The binder covers a patch of the DNA mismatch repair protein MutT from Thermoprotei where strands, a helix and loops meet. Nonpolar side chains run across the middle of this surface, and acidic ones sit around its edges. All structures and binding effects described here come from computation, and none has been measured.

The target sequence: MNNAHWPKIAVGAVVLKNDEILLVKRKYPPSAGLWAVPGGHVEPGEELTKTVFRELEEETGLKAESAVPFAITEFIKYDDSGSLKYHYVIIDFLVDVEKYLDPVLNEESLEIGFFKLEDALKLKLTTTTRKIIGALIRGEPTPYPIHHFKTVIYGRTIVK

The starting design, an 83-residue helical minibinder: SREAREAREARRQQLGESKVIIAYMERPKPSPERARELLRFAQQILGELRELYRQGDAEEREKAGRLIGKAQELIARLRARAQ

This is the structural model for those sequences.
Amino acid sequence: MNNAHWPKIAVGAVVLKNDEILLVKRKYPPSAGLWAVPGGHVEPGEELTKTVFRELEEETGLKAESAVPFAITEFIKYDDSGSLKYHYVIIDFLVDVEKYLDPVLNEESLEIGFFKLEDALKLKLTTTTRKIIGALIRGEPTPYPIHHFKTVIYGRTIVK
Amino acid sequence: SREAREAREARRQQLGESKVIIAYMERPKPSPERARELLRFAQQILGELRELYRQGDAEEREKAGRLIGKAQELIARLRARAQ
Repeated sequence: MNNAHWPKIAVGAVVLKNDEILLVKRKYPPSAGLWAVPGGHVEPGEELTKTVFRELEEETGLKAESAVPFAITEFIKYDDSGSLKYHYVIIDFLVDVEKYLDPVLNEESLEIGFFKLEDALKLKLTTTTRKIIGALIRGEPTPYPIHHFKTVIYGRTIVK
Repeated sequence: SREAREAREARRQQLGESKVIIAYMERPKPSPERARELLRFAQQILGELRELYRQGDAEEREKAGRLIGKAQELIARLRARAQ
């Protein structure tokens, strides 16, 4: 069987405190040393908002209260030989946290902090995070509501 | 009852989501065209918040009332920019 690189689903957490965005400096490849929004891969069976909440807490210690979809980013990279190297679909959420406590680093990040959006553009950012910050500065949310429906089915439903 | 509990949870989730969206729309200085688009959105959210206010318990009404005020201020600002 030819194992093509199926798209991986990831989420990002856009946490804004006034006009400052929460960013983490990544520790591991491929983005080691680059700043990005907190986030990570969706695990099997995991709902998107639960992924956002889990990743945010794991990476920053902040507990999310609510989240809504903000942006969808496709990242597709081919190497010099034309072979598919990366294929990500990233769903970024606007996230409200329970309390804006000082964030706490975990082992996956080198640094963490809130940055004014224009100052954040001066950082070494991942390509996807740079696009997110650009959109935030331009004030470009989705102009219309995006409905986020969830359907989770557990075998035969016998309510107890 | 389970139906009542589920309805309460849905209302509280919708209030949290409305708060996030309103806060997001409050930050940008949009173009007039963008402001007209956001205005339609803000008006829809205001209508939803008013319904949540009617249906909610005391805690939900208090939160919805604060968000209604914020939505009204946002709408006024967007109207000014949409001209």

The binder's first helix lies across target V68, F70, L94 and L136, with salt bridges to target D19 and D96. Its second helix reaches the target stretch from E140 to Y144. Each candidate below alters the binder and is compared with the best design so far.

## Candidate 1: V20H, F41M, Q44V

Binder V20 rests against target S66, L94 and D96, F41 meets target Y144, and Q44 has no lasting contact. With all three changed, the candidate ranks lower, and no reliable binding position emerges. Polar histidine may sit poorly beside target L94, though the other changes could also be responsible.

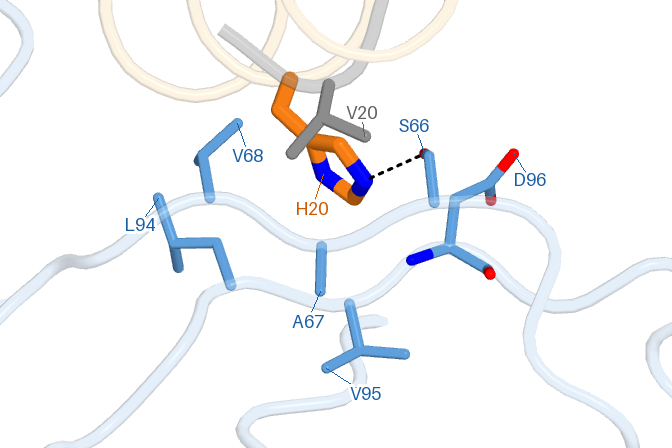
V20H near target S66, V68, L94 and D96, with the old side chain gray, the new one orange and target residues blue. Each close-up shows one of several predicted models, with close polar atoms joined by dashes; the text follows the consensus of the predictions, so the two can differ.

## Candidate 2: V20I

The same valine, on target S66, L94 and D96, now gains one carbon. This ranks higher and becomes the best design so far. Isoleucine keeps those partners and adds target A67 and V68, while binder I21 lets go of V68. The longer branch probably fills space that valine leaves empty.

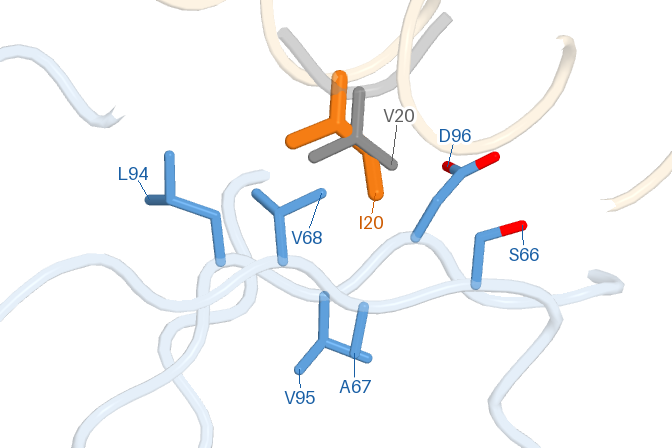
V20I beside target S66, A67, V68, L94 and D96.

## Candidate 3: E17N, K19E, R34Y

Binder E17 leans on target V68, and K19 pairs with target D96. R34 touches target T142 and hydrogen-bonds to the G139 backbone. The result ranks far lower, with no dependable placement. Putting a negative charge next to target D96 is a plausible cause, but that change is not tested alone.

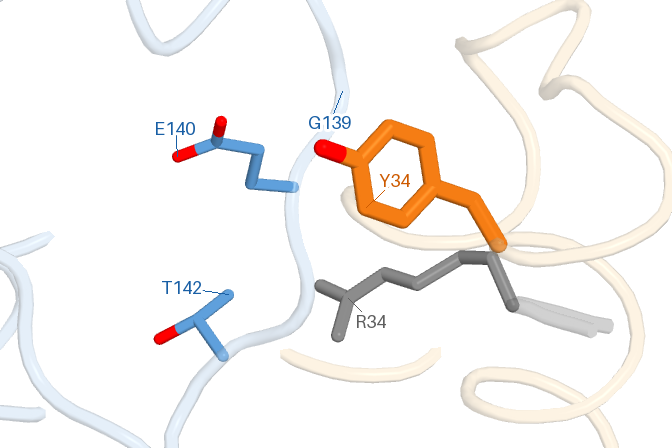
R34Y with target G139, E140 and T142.

## Candidate 4: P28N

Binder P28, at the end of the first helix, sits against target G139. Asparagine leaves the ranking about level and is not kept. It holds the same contact, while binder L38 picks up target P141 and Y24 loses its hydrogen bond to that residue's backbone. The proline ring seems dispensable.

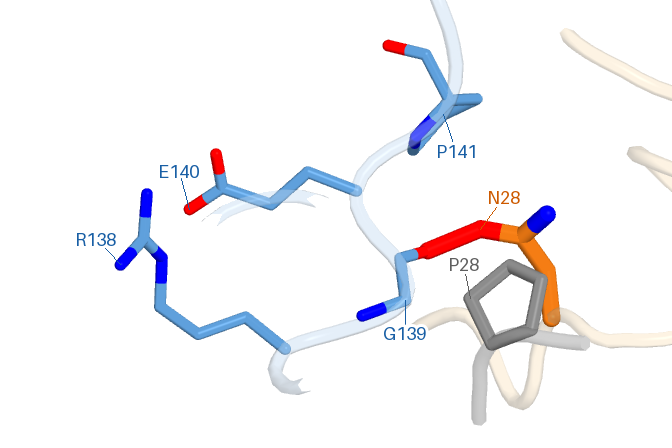
P28N beside the target loop from R138 to P141.

## Candidate 5: E17I, I20V, Q44E

Binder E17 touches target V68, I20 nestles between the strands carrying target V68 and L94, and Q44 now hydrogen-bonds to target Y144. This trio ranks far lower, and the model cannot settle on a complex. Returning to valine gives up a known gain, but valine docks in the starting design, so the other changes probably contribute.

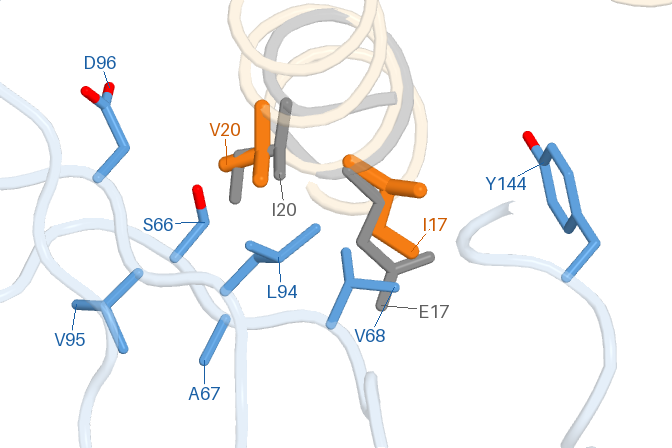
I20V and E17I with target S66, V68, L94, D96 and Y144.

## Candidate 6: I20V, Y24H, L38N

Alongside I20, this candidate changes binder Y24, which spreads over target F70, L94, L136 and the following loop, and L38, which grazes target T142. It ranks lower. V20 retains only target V68 and L94. H24 keeps target F70, L94 and a hydrogen bond to the E140 backbone, but misses L136, and binder R27 loses its salt bridge. Smaller side chains likely leave the central patch underfilled.

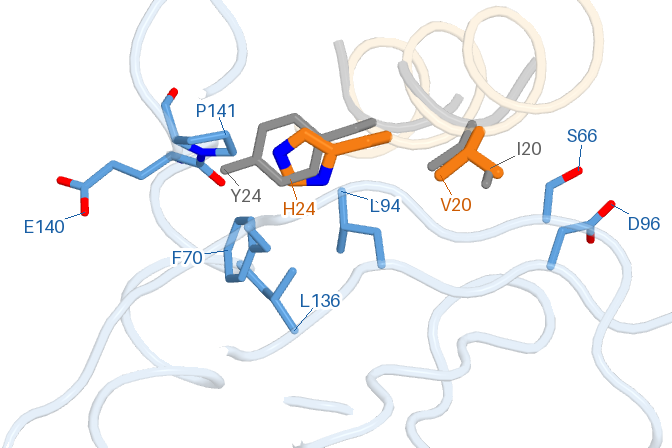
Y24H and I20V with target F70, L94, D96, L136 and E140.

## Candidate 7: I20Q, Y24W, F41Q

Binder I20 and Y24 flank target L94, while F41 lies on target T142 and Y144. Replacing them ranks far lower and yields no trustworthy complex. Glutamine at 20 may bury a polar group, or tryptophan may crowd the tyrosine's site; the effects cannot be separated.

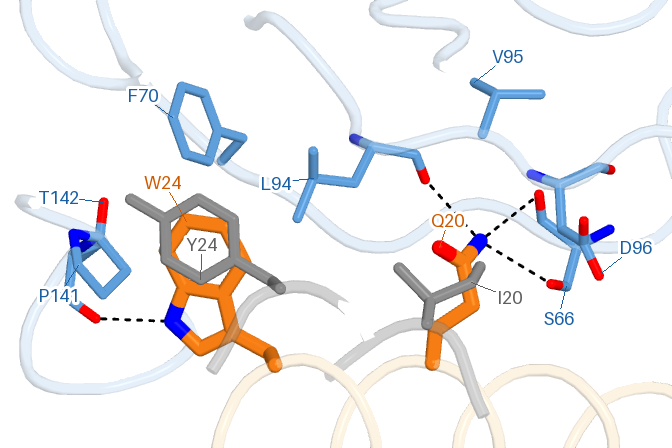
Y24W and I20Q near target S66, F70, L94 and P141.

## Candidate 8: I20F

An aromatic ring replaces binder I20, which contacts target S66 through V68, L94 and D96. The ranking falls far lower, and the binder has no convincing position. Since both residues are hydrophobic, shape is the likely problem: this spot seems to fit a compact branched chain better than a broad ring.

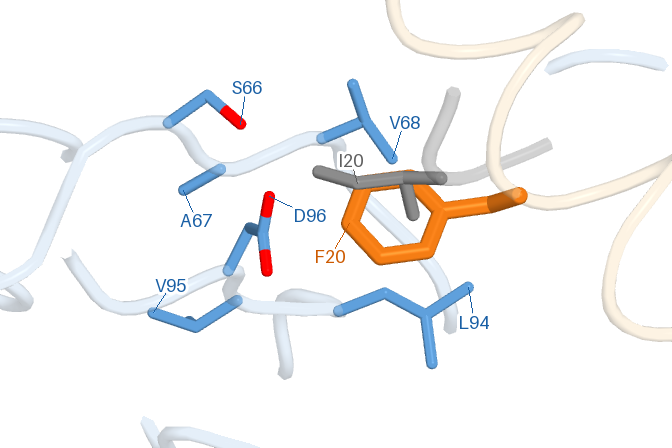
I20F against target S66, A67, V68, L94 and D96.

## Candidate 9: I20V, L38F, F41L

Binder I20 is shortened in its site between the strands, L38 grows beside target T142, and F41 shrinks over target T142 and Y144. Together they rank lower. L41 keeps its partners and F38 only skims the target loop, but V20 touches just target S66 and L94. The valine alone could account for the drop.

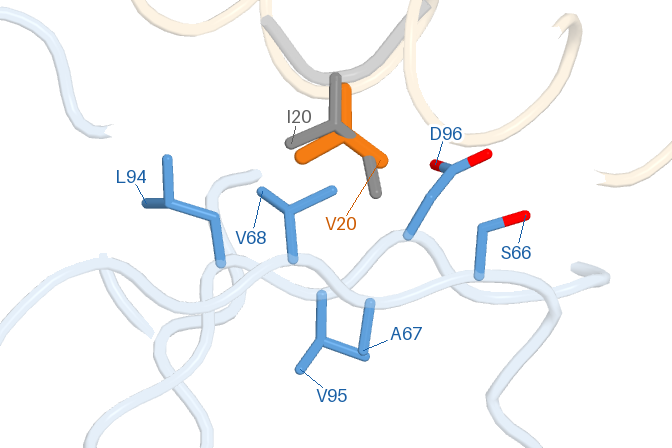
I20V among target S66, A67, V68, L94 and D96.

## Candidate 10: K19R, Y24H, R34H

Binder K19 pairs with target D96, Y24 covers the nonpolar center, and R34 bonds to the target's G139 backbone. This combination ranks lower. R19 adds a salt bridge to target E65 and H34 preserves the backbone bond, but H24 touches only target F70 and L94. Lost coverage may outweigh the added charge pair.

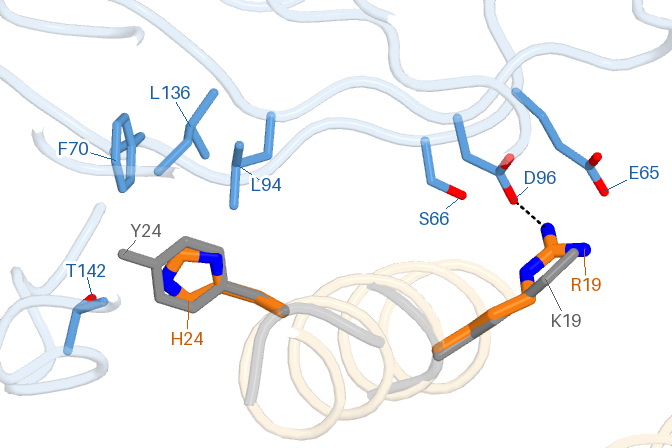
Y24H and K19R with target E65, F70, L94, D96 and L136.

## Candidate 11: P28Y

A large aromatic residue replaces binder P28 next to target G139. The ranking is essentially unmoved, and proline stays. Y28 reaches target L136 and hydrogen-bonds to its backbone, while binder R27 shifts its own bond from there to target N18. Trading one bond for another may explain the tie.

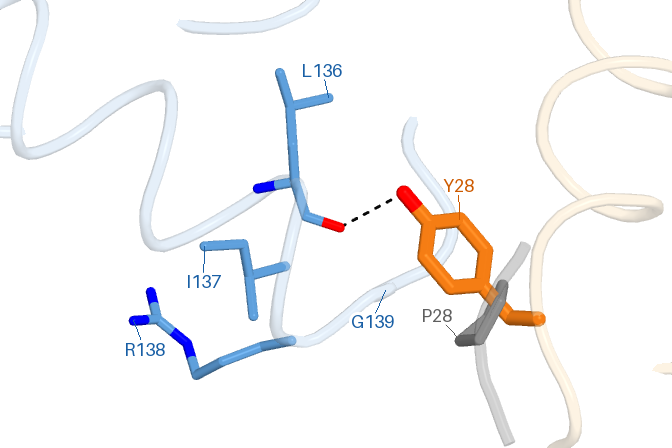
P28Y alongside target L136, I137, R138 and G139.

## Candidate 12: Y24E

Binder Y24 lies over target F70, L94 and L136 and bonds to the backbone of target E140 and P141. Glutamate here ranks lower. It contacts only target L94, and binder R27 loses its salt bridge to target D19. This single change suggests that a small charged group cannot replace the ring's broad nonpolar contact.

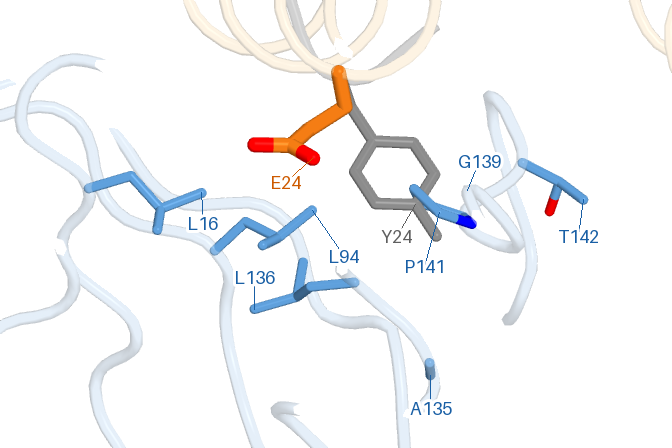
Y24E with target L16, L94, L136 and P141.

## Candidate 13: G16I, R27L, P28W

Binder G16 just brushes target S66, and P28 meets target G139. R27 pairs with target D19 and bonds to the L136 backbone. The candidate ranks far lower, with its placement unresolved. Leucine cannot make arginine's polar bonds, and isoleucine may crowd target S66; either could matter.

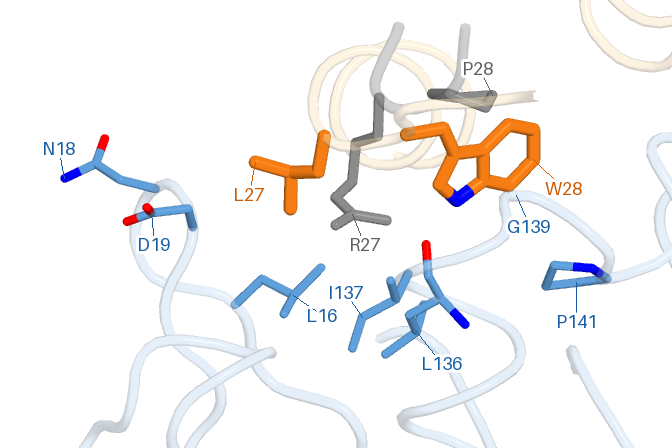
R27L and P28W near target L16, D19, L136 and G139.

## Candidate 14: G16Q

This time binder G16, in light contact with target S66, changes alone. Glutamine ranks far lower and gives no credible docking. Glycine's lack of a side chain probably lets the helix approach the strand closely, so even a faint contact can mark an important position.

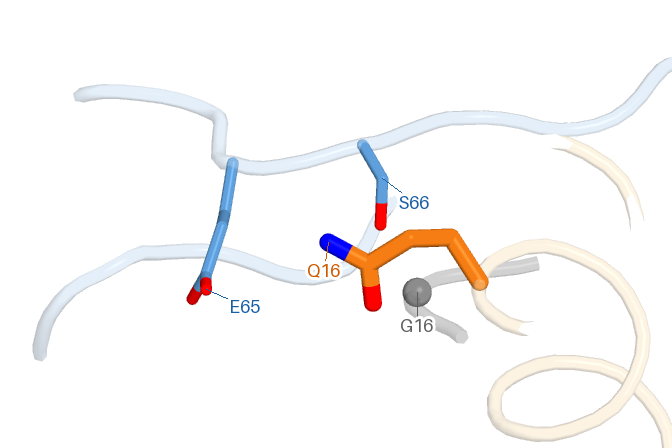
G16Q next to target E65 and S66.

## Candidate 15: E26L, P28N, Q72E

Binder P28 touches target G139, while E26 and Q72 make no sustained contact with the target. The candidate ranks higher, and all three changes carry forward. N28 now meets target P141, as does binder L38, and binder K29 forms a backbone hydrogen bond with target G139. Meanwhile Y24 loses target P141 and R27 its bond to target L136. P28N was neutral alone, and L26 and E72 stay off the interface, so the contacts do not clearly explain the gain.

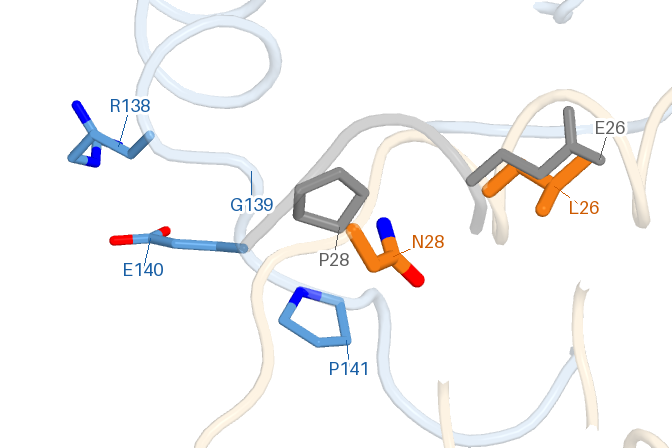
P28N and E26L, with target R138 through P141.

## Candidate 16: K19H, I21W, F41Q

Binder K19 pairs with target D96, I21 has no steady partner, and F41 now rests on target P145. This set ranks higher and becomes the best design so far. The binder shifts: W21 lies against target V68, H19 only grazes D96, and Q41 leaves the interface. Binder R12 gains a salt bridge to target E65 and R27 regains target L136, while the previous candidate's new loop contacts disappear. Tryptophan's reach may help, but no change can be credited individually.

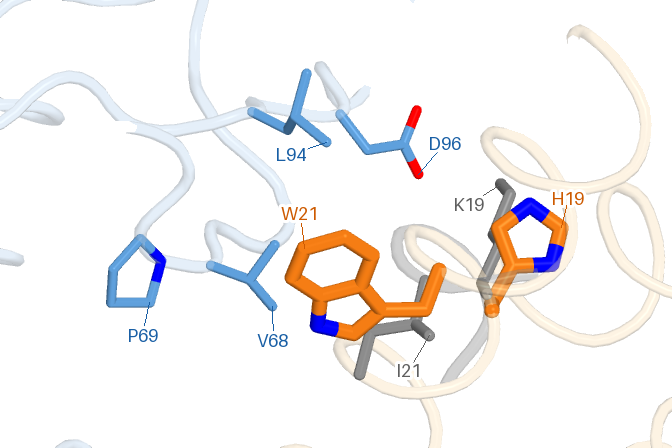
I21W and K19H with target V68, P69, L94 and D96.

## Candidate 17: I20V, W21I, A23E

Binder I20 and W21 both contact target V68, whereas A23 has no regular partner. Changing them ranks lower. I21 still reaches V68 and E23 makes no lasting contact, but V20 loses target A67, V68 and D96. Thinner packing at 20 is again a likely contributor.

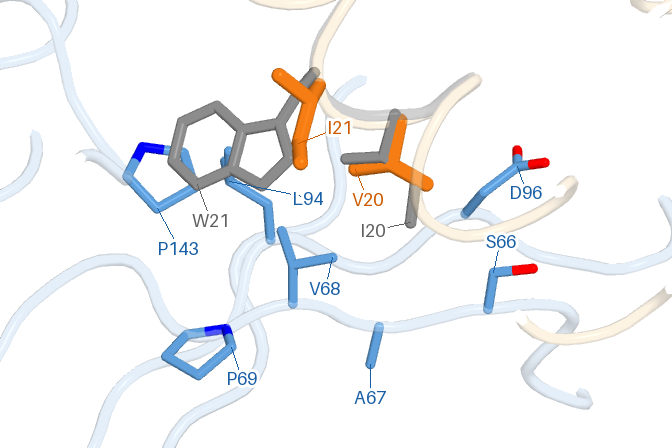
I20V and W21I near target S66, V68, P69 and L94.

## Candidate 18: R2M, R27M, N28T

Binder R2 has no steady target contact, R27 links target D19 and L136, and N28 touches target G139. The outcome ranks far lower, with no reliable binding arrangement. Losing arginine's salt bridge and hydrogen bond is the leading suspect, as it fits candidate 13 too, though R27 is never changed alone.

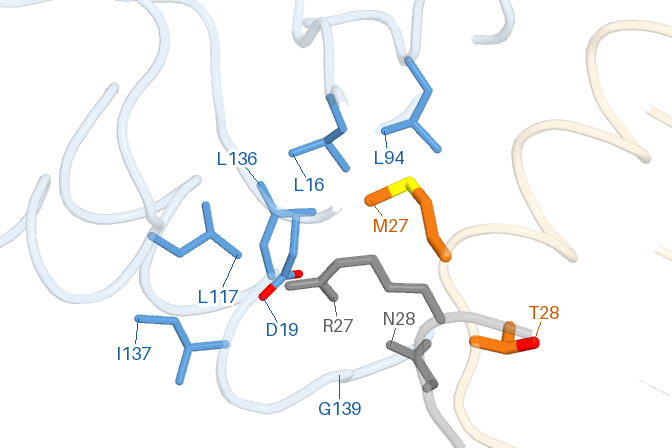
R27M and N28T overlaid on the earlier design's pose, with target L16, D19, L136 and G139.

## The resulting design

Candidate 16 is the best overall and ranks far higher than the start. It carries K19H, V20I, I21W, E26L, P28N, F41Q and Q72E, and its interface is predicted with confidence.

Its sequence: SREAREAREARRQQLGESHIWIAYMLRNKPSPERARELLRQAQQILGELRELYRQGDAEEREKAGRLIGKAEELIARLRARAQ

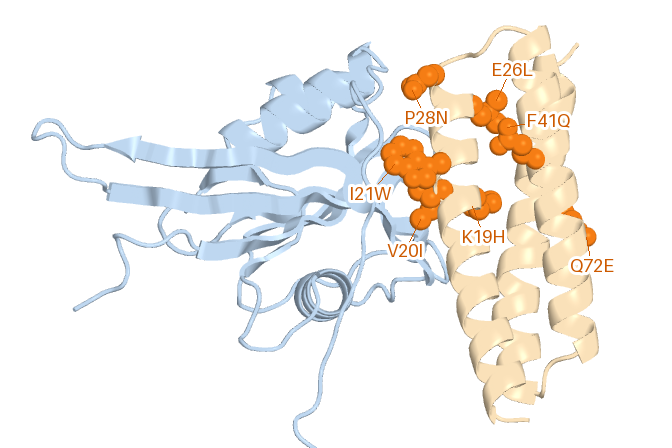
The final complex, with the target pale blue, the binder pale orange and side chains that differ from the start as orange spheres.

## What this target wants

The predictions favor a first helix that fits closely over the target's nonpolar center. Single changes support glycine at binder position 16, isoleucine at 20 and tyrosine at 24, which covers target F70 and L94 and bonds to the E140 backbone. Binder E17 and W21 add contact with target V68, though their individual value is untested.

Around that center, the modelled complex places positive charges against the acidic rim. Binder R27 pairs with target D19 and R12 with target E65. From the third helix, R66 meets target E65 and E98, and K70 meets target E65 and D96. Position 28 tolerates varied side chains, and neither K19 nor F41 is essential.

The predictions argue against bulk at 16, a smaller or ring-shaped residue at 20, and glutamate at 24. With less certainty, because other changes came along, they also disfavor histidine or tryptophan at 24, an acid at 19 and a nonpolar replacement for R27.